User: The site on this target mixes greasy patches, an acidic helix, a few basic side chains in loops, and a strand whose backbone can pair with a partner. How does one small protein satisfy all of that at once? The target is a dienelactone hydrolase domain-containing protein from Actinomycetes, and the binder is an 88-residue minibinder.
Target sequence: MPTTTLRIPTPDGQADAFAAFPDGGGRHPGVLLYADAFGIRPVLREMARELAGHGYYVLVPNFFYRHGPAPLIELPEHIGEEVRPEIVGQLMPLIEAHTTERILRDADAYLRFLTTRPEVGAGPVGVIGYCIGGLLAMRTAAAHPGQVAAVAEFHGPWSPTGPTACTASSPRSPPRSTSATPKPT
Starting binder sequence: MELEVFEVLVPVEVDRDGRRVERELRVRVYLPKGFSRPPSVAPYPPKEDYAMLLLFLGDYVLFFPVPKDERSIDEAEIYLLSPDFRRR

This is the structural model for those sequences.
Amino acid sequence: MPTTTLRIPTPDGQADAFAAFPDGGGRHPGVLLYADAFGIRPVLREMARELAGHGYYVLVPNFFYRHGPAPLIELPEHIGEEVRPEIVGQLMPLIEAHTTERILRDADAYLRFLTTRPEVGAGPVGVIGYCIGGLLAMRTAAAHPGQVAAVAEFHGPWSPTGPTACTASSPRSPPRSTSATPKPT
Amino acid sequence: MELEVFEVLVPVEVDRDGRRVERELRVRVYLPKGFSRPPSVAPYPPKEDYAMLLLFLGDYVLFFPVPKDERSIDEAEIYLLSPDFRRR
């Protein structure tokens, strides 16, 4: 699957990004893939290639671009339990700085860039996100209901930094284990 | 738009300190009302560094990769908001 590195213009700067798409030319449905806080890394690139093999143009932005190009910190090949708290601690300020206003401004830019790629066909796109990327995905979908045909978020029930992690903007976005008494509905 | 939710439990493998352990992923699929079949989700094919979930929706298959190095991931919400999503 062809791959490329891109720079996405945003109102706040330029976001470096990874893209993967089917070989053989033509237009393809677009997918916006929001990484977790660890960011663009080998596994994310391989996941994007896998989706591209199924006929999608996949765009993976560095949504922490205000703080530098990906990777923002050096990551070991395996993020083990002994080093994970330190890595999360370095990333937490970036997560906290990524306010709703920044999320929405960036999402508009990412979608505009994705849908104007020569490899991307007309029509709505899919959005996927992991952990913080799940929040970004849900906010992107909520703000662009005509442009997003599907959204998926993947997350855990608990964050090492407390109850605010993985908070989604949708009334039904908090994980079922964290939503207050979902039984009445 | 009214949505129906379907919950499926899917076994996936995650990385914990260089070891691969099996976990159960709780997947909620939100569909517009009027779908005639419940969705099903299966892991396939196995990959070294990520799991691949297949969502079967009538005659369509949707693909969702999940990174194994995010050991805390055990829940998912998938919203199908438009008929045009079939190409995903």
């Amino acid at each position: 699957m062809p791959t490329t590195t891109l720079r996405i213009p945003t109102p706040d700067g330029q976001a470096d990004a990874f893209a993967a798409f089917p070989d053989g030319g033509g237009r393809h449905p677009g997918v916006l893939l929001y990484a977790d806080a660890f960011g663009i890394r080998p596994v994310l690139r391989e996941m994007a290639r896998e989706l591209a093999g199924h006929g999608y143009y996949v765009l993976v932005p560095n949504f922490f671009y205000r703080h530098g190009p990906a990777p923002l910190i050096e990551l070991p090949e395996h993020i083990g339990e002994e080093v994970r708290p330190e890595i999360v601690g370095q990333l937490m300020p970036l997560i906290e700085a990524h306010t709703t206003e920044r999320i929405l401004r960036d999402a508009d830019a990412y979608l505009r860039f994705l849908t104007t790629r020569p490899e991307v066909g007309a029509g709505p796109v899919g959005v996927i996100g992991y952990c913080i990327g799940g929040l970004l995905a849900m906010r992107t979908a909520a703000a662009h209901p005509g442009q997003v045909a599907a959204v998926a978020e993947f997350h855990g029930p608990w964050s090492p930094t407390g109850p605010t992690a993985c908070t989604a903007s949708s009334p039904r976005s908090p994980p079922r284990s964290t939503s207050a008494t979902p039984k009445p509905t | 738009m009214e949505l129906e939710v379907f919950e499926v439990l899917v076994p996936v493998e995650v990385d914990r300190d260089g070891r691969r352990v099996e976990r159960e992923l709780r997947v909620r699929v939100y569909l517009p009302k009027g779908f005639s079949r419940p969705p099903s989700v299966a892991p396939y094919p196995p990959k070294e560094d990520y799991a691949m979930l297949l969502l079967f929706l009538g005659d369509y298959v949707l693909f969702f990769p999940v990174p194994k190095d995010e050991r805390s991931i055990d829940e998912a919400e998938i919203y199908l908001l438009s008929p045009d999503f079939r190409r995903r």

Advisor: It divides the work. In the starting model, binder strand 6 pairs backbone to backbone with the target around His155, Glu153 and Val151, and the loop after it pairs with Ala149. Binder Phe64, Val66 and Leu25 cover the target's Phe154. Lys47 forms a salt bridge with the target's Glu50, and Asp69 forms one with its Arg41. The structures here are computed, and so is every change in binding: these are predictions, not measurements.

User: Start with strand 6. In terms of binding, is the Asp74 to Glu variant an improvement or a regression over the baseline?

Advisor: Neither; it is predicted to perform on par, so the baseline stays. Asp74 pairs through its backbone with the target's His155 and touches Pro157. Glu74 keeps both and also reaches Gly156. The charge is the same and the side chain only a little longer, which probably explains why so little changes.

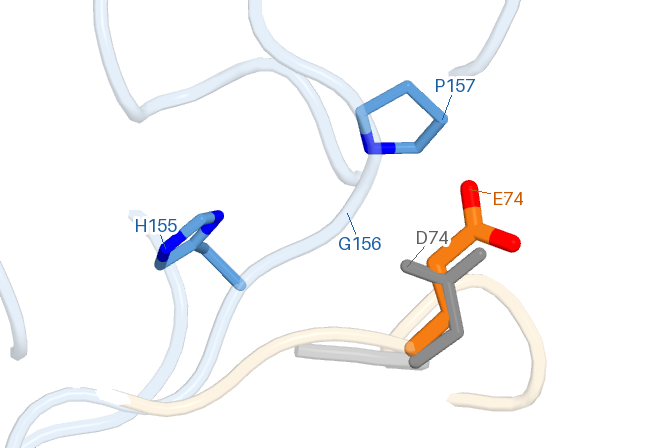
Asp74 to Glu, with the old side chain in gray, the new one in orange, and the target's His155, Gly156 and Pro157 in blue. In every panel, a dashed line is a polar contact in that particular model; the text goes by what most predictions agree on, which may be fewer bonds.

User: What is the net effect on binding of the Ser82 to Asn mutation, in the loop after strand 6?

Advisor: No net effect is predicted, and Ser82 stays. Either residue pairs through its backbone with the target's Ala149 and rests against it. The pose shifts somewhat, but this contact survives, and it seems to depend little on the side chain.

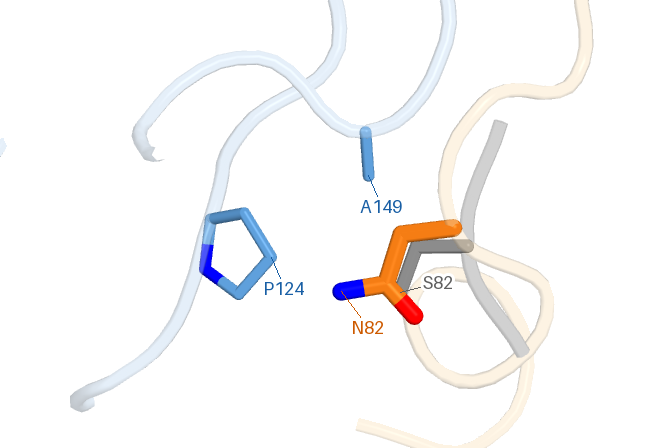
Ser82 to Asn, shown with the target's Pro124 and Ala149.

User: Back in strand 6, after Glu75 to Tyr, how well does the binder bind?

Advisor: Probably less well than before, so Glu75 is kept. Glu75 pairs with the backbone of the target's His155 and lies against that residue. Tyr75 does the same and adds Gly156 and Pro157, so it touches more and is still predicted to be worse. Elsewhere, binder Pro67 loses its contact with the target's Val43. That may contribute, but the contacts don't settle the matter.

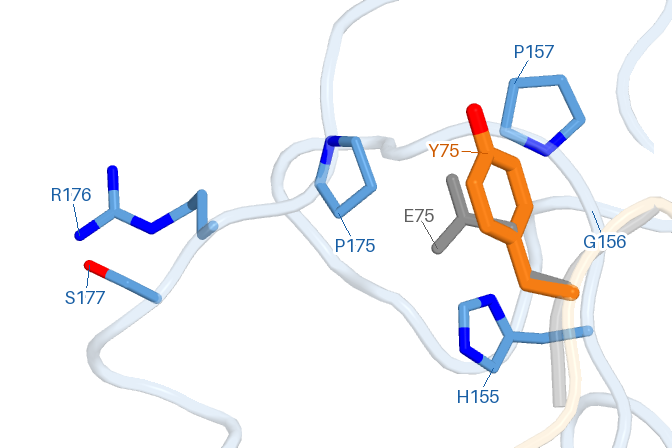
Glu75 to Tyr, beside the target's His155, Gly156 and Pro157.

User: Which better describes the Ile78 to Trp variant, also in strand 6: a stronger binder than the baseline, or a weaker one?

Advisor: A weaker one, by prediction, and Ile78 remains. Ile78 sits on the target's Ala152. Trp78 keeps that contact and gains Phe154, which sounds favorable on paper. The contacts show no loss, so the cause is unclear; the sheer size of tryptophan may cost more than the extra contact returns.

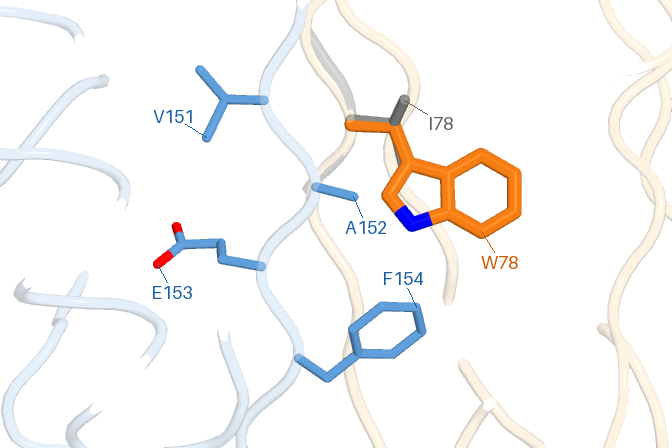
Ile78 to Trp, near the target's Val151, Ala152, Glu153 and Phe154.

User: Would you expect Met52 to Phe, in strand 4, to help the binder engage the target?

Advisor: No, it should hinder engagement, and by a large margin, so Met52 stays. Met52 lies against the target's Glu50. Phe52 still touches Glu50 and adds His54, but the whole pose shifts. A bulky, rigid ring may be poorly accommodated here, though that is an inference.

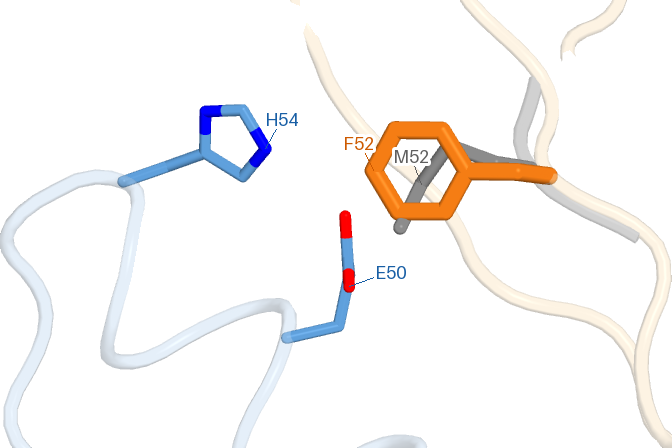
Met52 to Phe, with the target's Glu50 and His54.

User: Glu77 in strand 6 sits close to the target's Glu153, so two negative charges face each other. Is Glu77 to Ser an improvement or a regression?

Advisor: A regression, according to the prediction, and Glu77 is retained. Ser77 keeps the backbone pairing with Glu153 and removes the like charge. But Glu77 also touches the target's His155 and hydrogen-bonds to it, and serine loses both. Losing that polar partner probably outweighs the relief in charge.

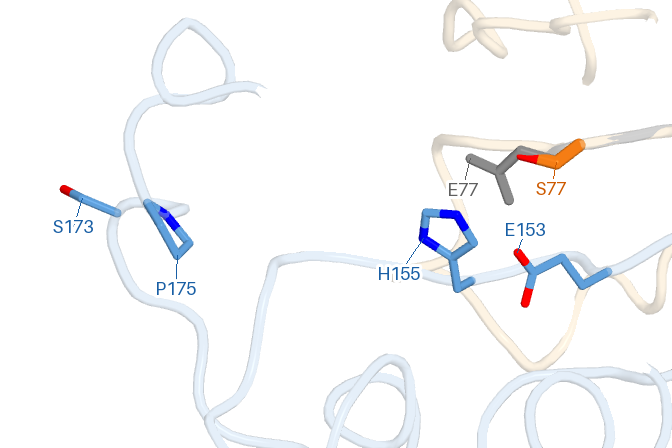
Glu77 to Ser, with the target's Glu153 and His155 among the residues drawn.

User: Return to position 52. What is the net effect of changing Met52 to Leu?

Advisor: A net gain in predicted binding, so Leu52 enters the baseline. The listed contact is the same before and after: each side chain lies against the target's Glu50. The contacts therefore don't explain the gain. Leucine is nonpolar like methionine but more compact, and that may suit this spot.

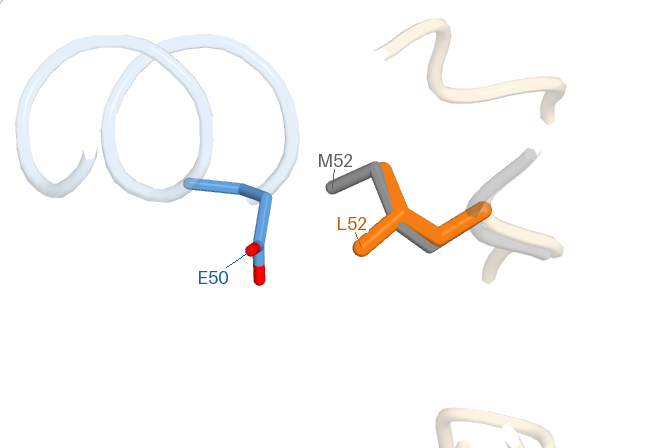
Met52 to Leu, against the target's Glu50.

User: With Leu52 in place, how well does the binder bind after Tyr79 to Ile, in strand 6?

Advisor: Probably about as well as before, and Tyr79 stays in the baseline. Tyr79 touches the target's Met138 and Val151 and pairs with Val151 through its backbone. Ile79 keeps all of this and adds Ser170. Both side chains offer a nonpolar surface, which seems to be enough here.

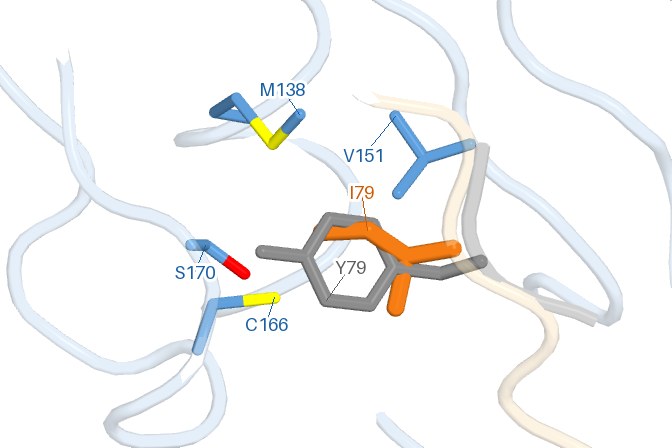
Tyr79 to Ile, around the target's Met138, Val151, Cys166 and Ser170.

User: Phe64, in strand 5, lies on the target's Ala152 and Phe154, with acidic Glu50 in the neighborhood. Is the Phe64 to Lys variant a stronger binder than the baseline, or a weaker one?

Advisor: A much weaker one, by prediction, so Phe64 is kept. Lys64 does form a salt bridge with the target's Glu50, but it gives up Ala152 and Phe154. The pose shifts as well: binder Leu25 leaves Phe154, and Asp17 loses its hydrogen bond to the backbone of the target's Glu81. Binder Phe85 picks up Pro29, Tyr56 and Val125, without rescuing the design. One new charge pair seems a poor trade for a greasy contact.

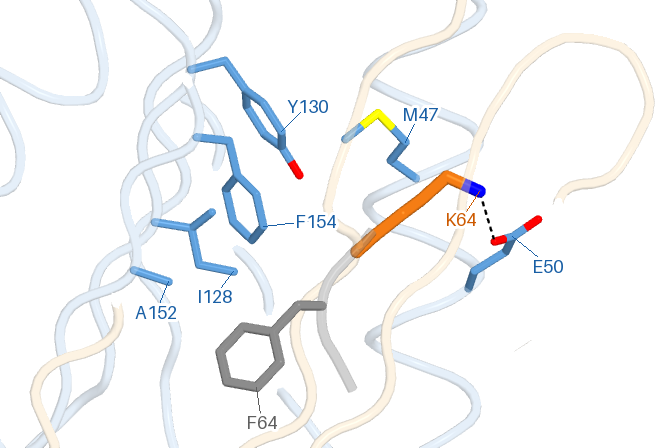
Phe64 to Lys, with the target's Glu50, Ala152 and Phe154 among the residues drawn.

User: Would you expect Glu2 to Lys, near the start of the chain, to help?

Advisor: Engagement seems unaffected in the prediction, and Glu2 remains. Neither side chain has a steady contact with the target, so even a full reversal of charge has little to act on.

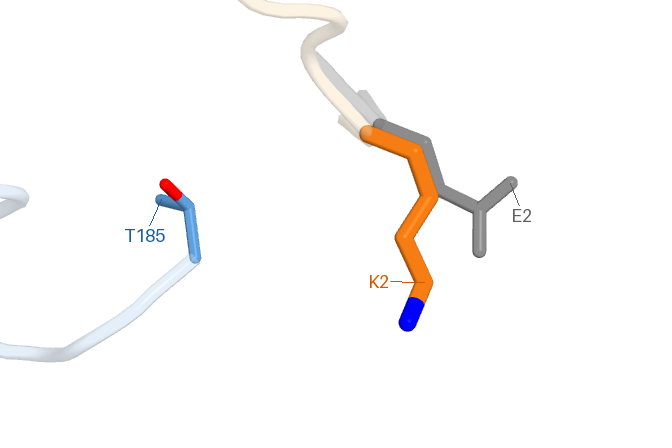
Glu2 to Lys, with the target's Thr185 the only target residue drawn.

User: In terms of binding, is Asp84 to Ala, in the loop near the end of the chain, an improvement or a regression?

Advisor: An improvement, as predicted, and Ala84 joins Leu52 in the baseline. Asp84 touches the target's Pro124, while Ala84 has no steady contact at all, and the pose shifts. The gain comes with a contact lost, not won. One possible reason is that a charged side chain gains little beside a nonpolar proline.

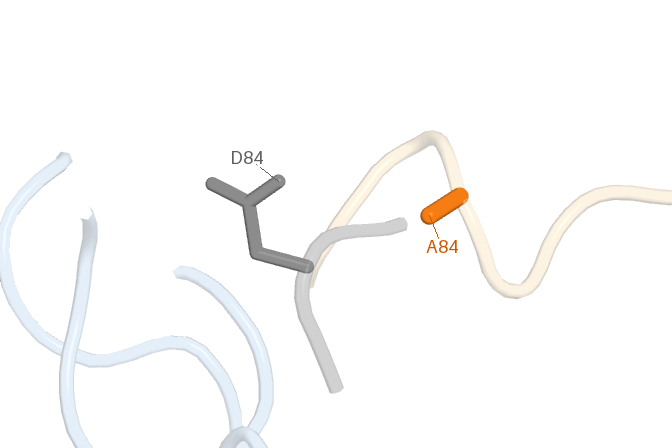
Asp84 to Ala, with the old binder laid onto the new pose and no target residue close enough to be drawn.

User: What is the net effect of Phe63 to Pro, in strand 5?

Advisor: No net effect is predicted, and Phe63 stays. Phe63 touches the target's His54. Pro63 keeps that and adds Leu51 and Tyr56, yet the extra contacts bring no predicted benefit. An aromatic ring does not seem essential here.

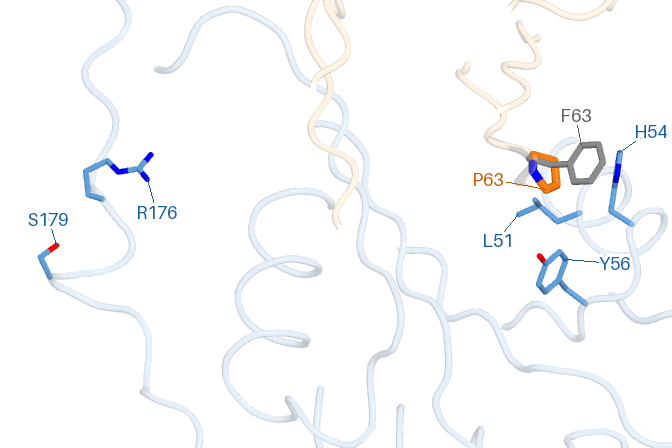
Phe63 to Pro, with the target's Leu51, His54 and Tyr56 among the residues drawn.

User: And next door, how well does the binder bind after Phe64 to Pro?

Advisor: Probably less well than before, so Phe64 stays again. Pro64 still touches the target's Phe154 but loses Ala152. Binder Leu25 also leaves Phe154, and Asp15 loses its hydrogen bond to the target's His78. Proline is nonpolar but smaller than phenylalanine, and it probably covers this patch less well.

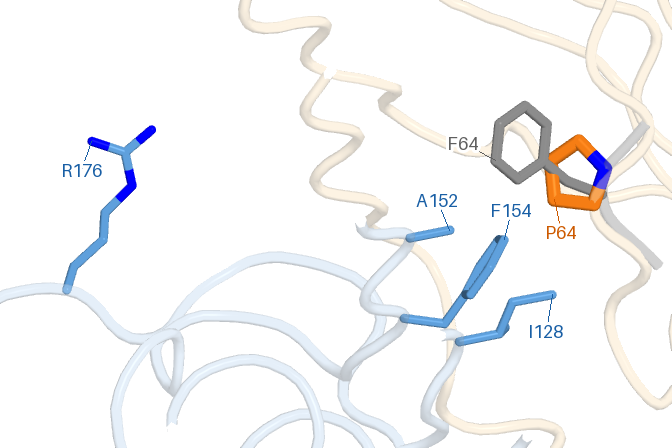
Phe64 to Pro, with the target's Ala152 and Phe154 among the residues drawn.

User: Arg71 sits in a loop against the target's Arg84. Does Arg71 to Tyr give a stronger binder or a weaker one?

Advisor: A stronger one, by prediction, so Tyr71 joins Leu52 and Ala84 in the baseline. Arg71 places like charge beside Arg84. Tyr71 touches both Arg84 and Glu81 without carrying a charge. Around it, binder Arg16 gains a salt bridge with Glu81 and Asp17 gains contact with Gly80, while Asp15 loses its hydrogen bond to His78. Relief of the repulsion is a likely part of the gain.

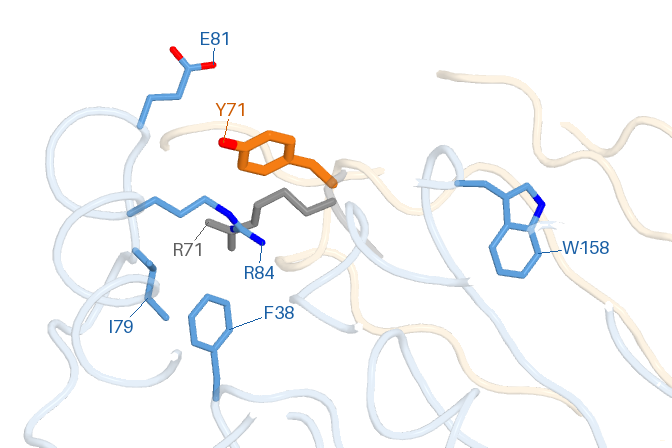
Arg71 to Tyr, with the target's Glu81 and Arg84 among the residues drawn.

User: Would you expect Glu77 to Thr to help the binder engage the target?

Advisor: No, it should hinder engagement, and Glu77 is kept. Thr77 retains the backbone pairing with the target's Glu153 and gains Met138, but loses the hydrogen bond and contact with His155. Serine at this position loses the same partner and is also predicted to be worse, so the link to His155 looks valuable.

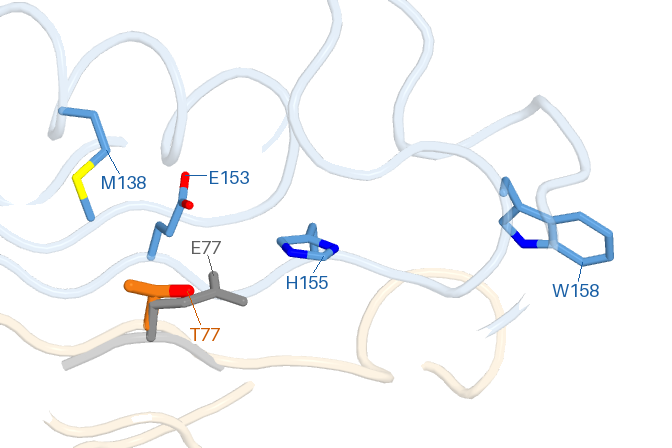
Glu77 to Thr, with the target's Met138, Glu153 and His155 among the residues drawn.

User: Is Ile73 to Pro, in the loop just before strand 6, an improvement or a regression?

Advisor: A regression, in the prediction, so Ile73 stays. Ile73 touches the target's Tyr130, Cys131, Phe154, His155 and Cys166; Pro73 keeps only Phe154 and His155. The pose shifts, and binder Arg16 and Asp17 lose their contacts with Glu81. Glu70 gains a hydrogen bond to His78, and Tyr71 gains Phe38, but these don't make up the difference. The loss of nonpolar coverage is a plausible cause.

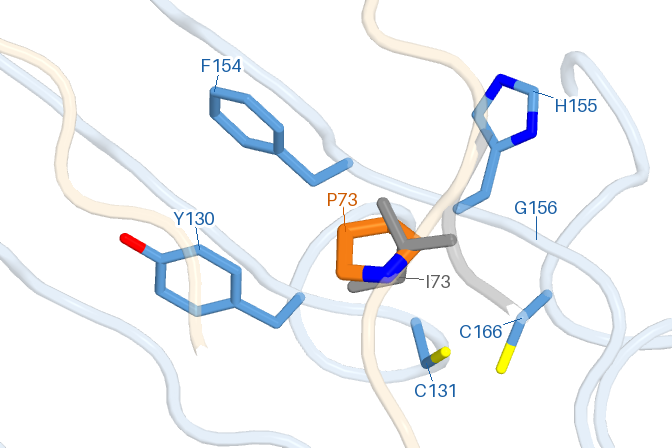
Ile73 to Pro, with the target's Tyr130, Cys131, Phe154, His155 and Cys166 among the residues drawn.

User: So which design comes out best, and what does this target want from a binder?

Advisor: The best is the baseline carrying Met52 to Leu, Asp84 to Ala and Arg71 to Tyr, predicted to bind far better than the start.
Final binder sequence: MELEVFEVLVPVEVDRDGRRVERELRVRVYLPKGFSRPPSVAPYPPKEDYALLLLFLGDYVLFFPVPKDEYSIDEAEIYLLSPAFRRR

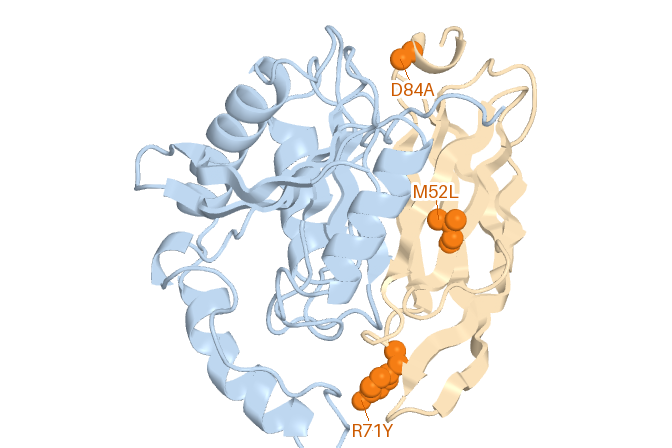
The whole final complex, target in pale blue and binder in pale orange, with the side chains that differ from the start as orange spheres.

The predictions favor a nonpolar core first. Position 64 wants a large aromatic side chain over the target's Ala152 and Phe154; lysine and proline both lose ground there. Position 73 wants isoleucine rather than proline, and position 78 favors isoleucine over tryptophan. Position 52, against Glu50, favors leucine over methionine and disfavors phenylalanine, though the contacts don't say why.

Strand 6 supplies the backbone pairing, but some of its side chains matter too. Glu77 should stay able to bond with His155, since serine and threonine both fall short despite easing the charge near Glu153. Glu75 is preferred to tyrosine, for reasons that remain unclear. Position 71 favors an uncharged aromatic near Arg84 over another positive charge, and position 84 favors a small, neutral residue over aspartate.

Positions 2, 63, 74, 79 and 82 tolerate the single change modelled at each. What to avoid is trading greasy contact for a lone salt bridge, placing like charges together without a compensating partner, and assuming that more contacts mean tighter binding. Tyr75, Trp78 and Phe52 all touch more of the target and are all predicted to bind less well.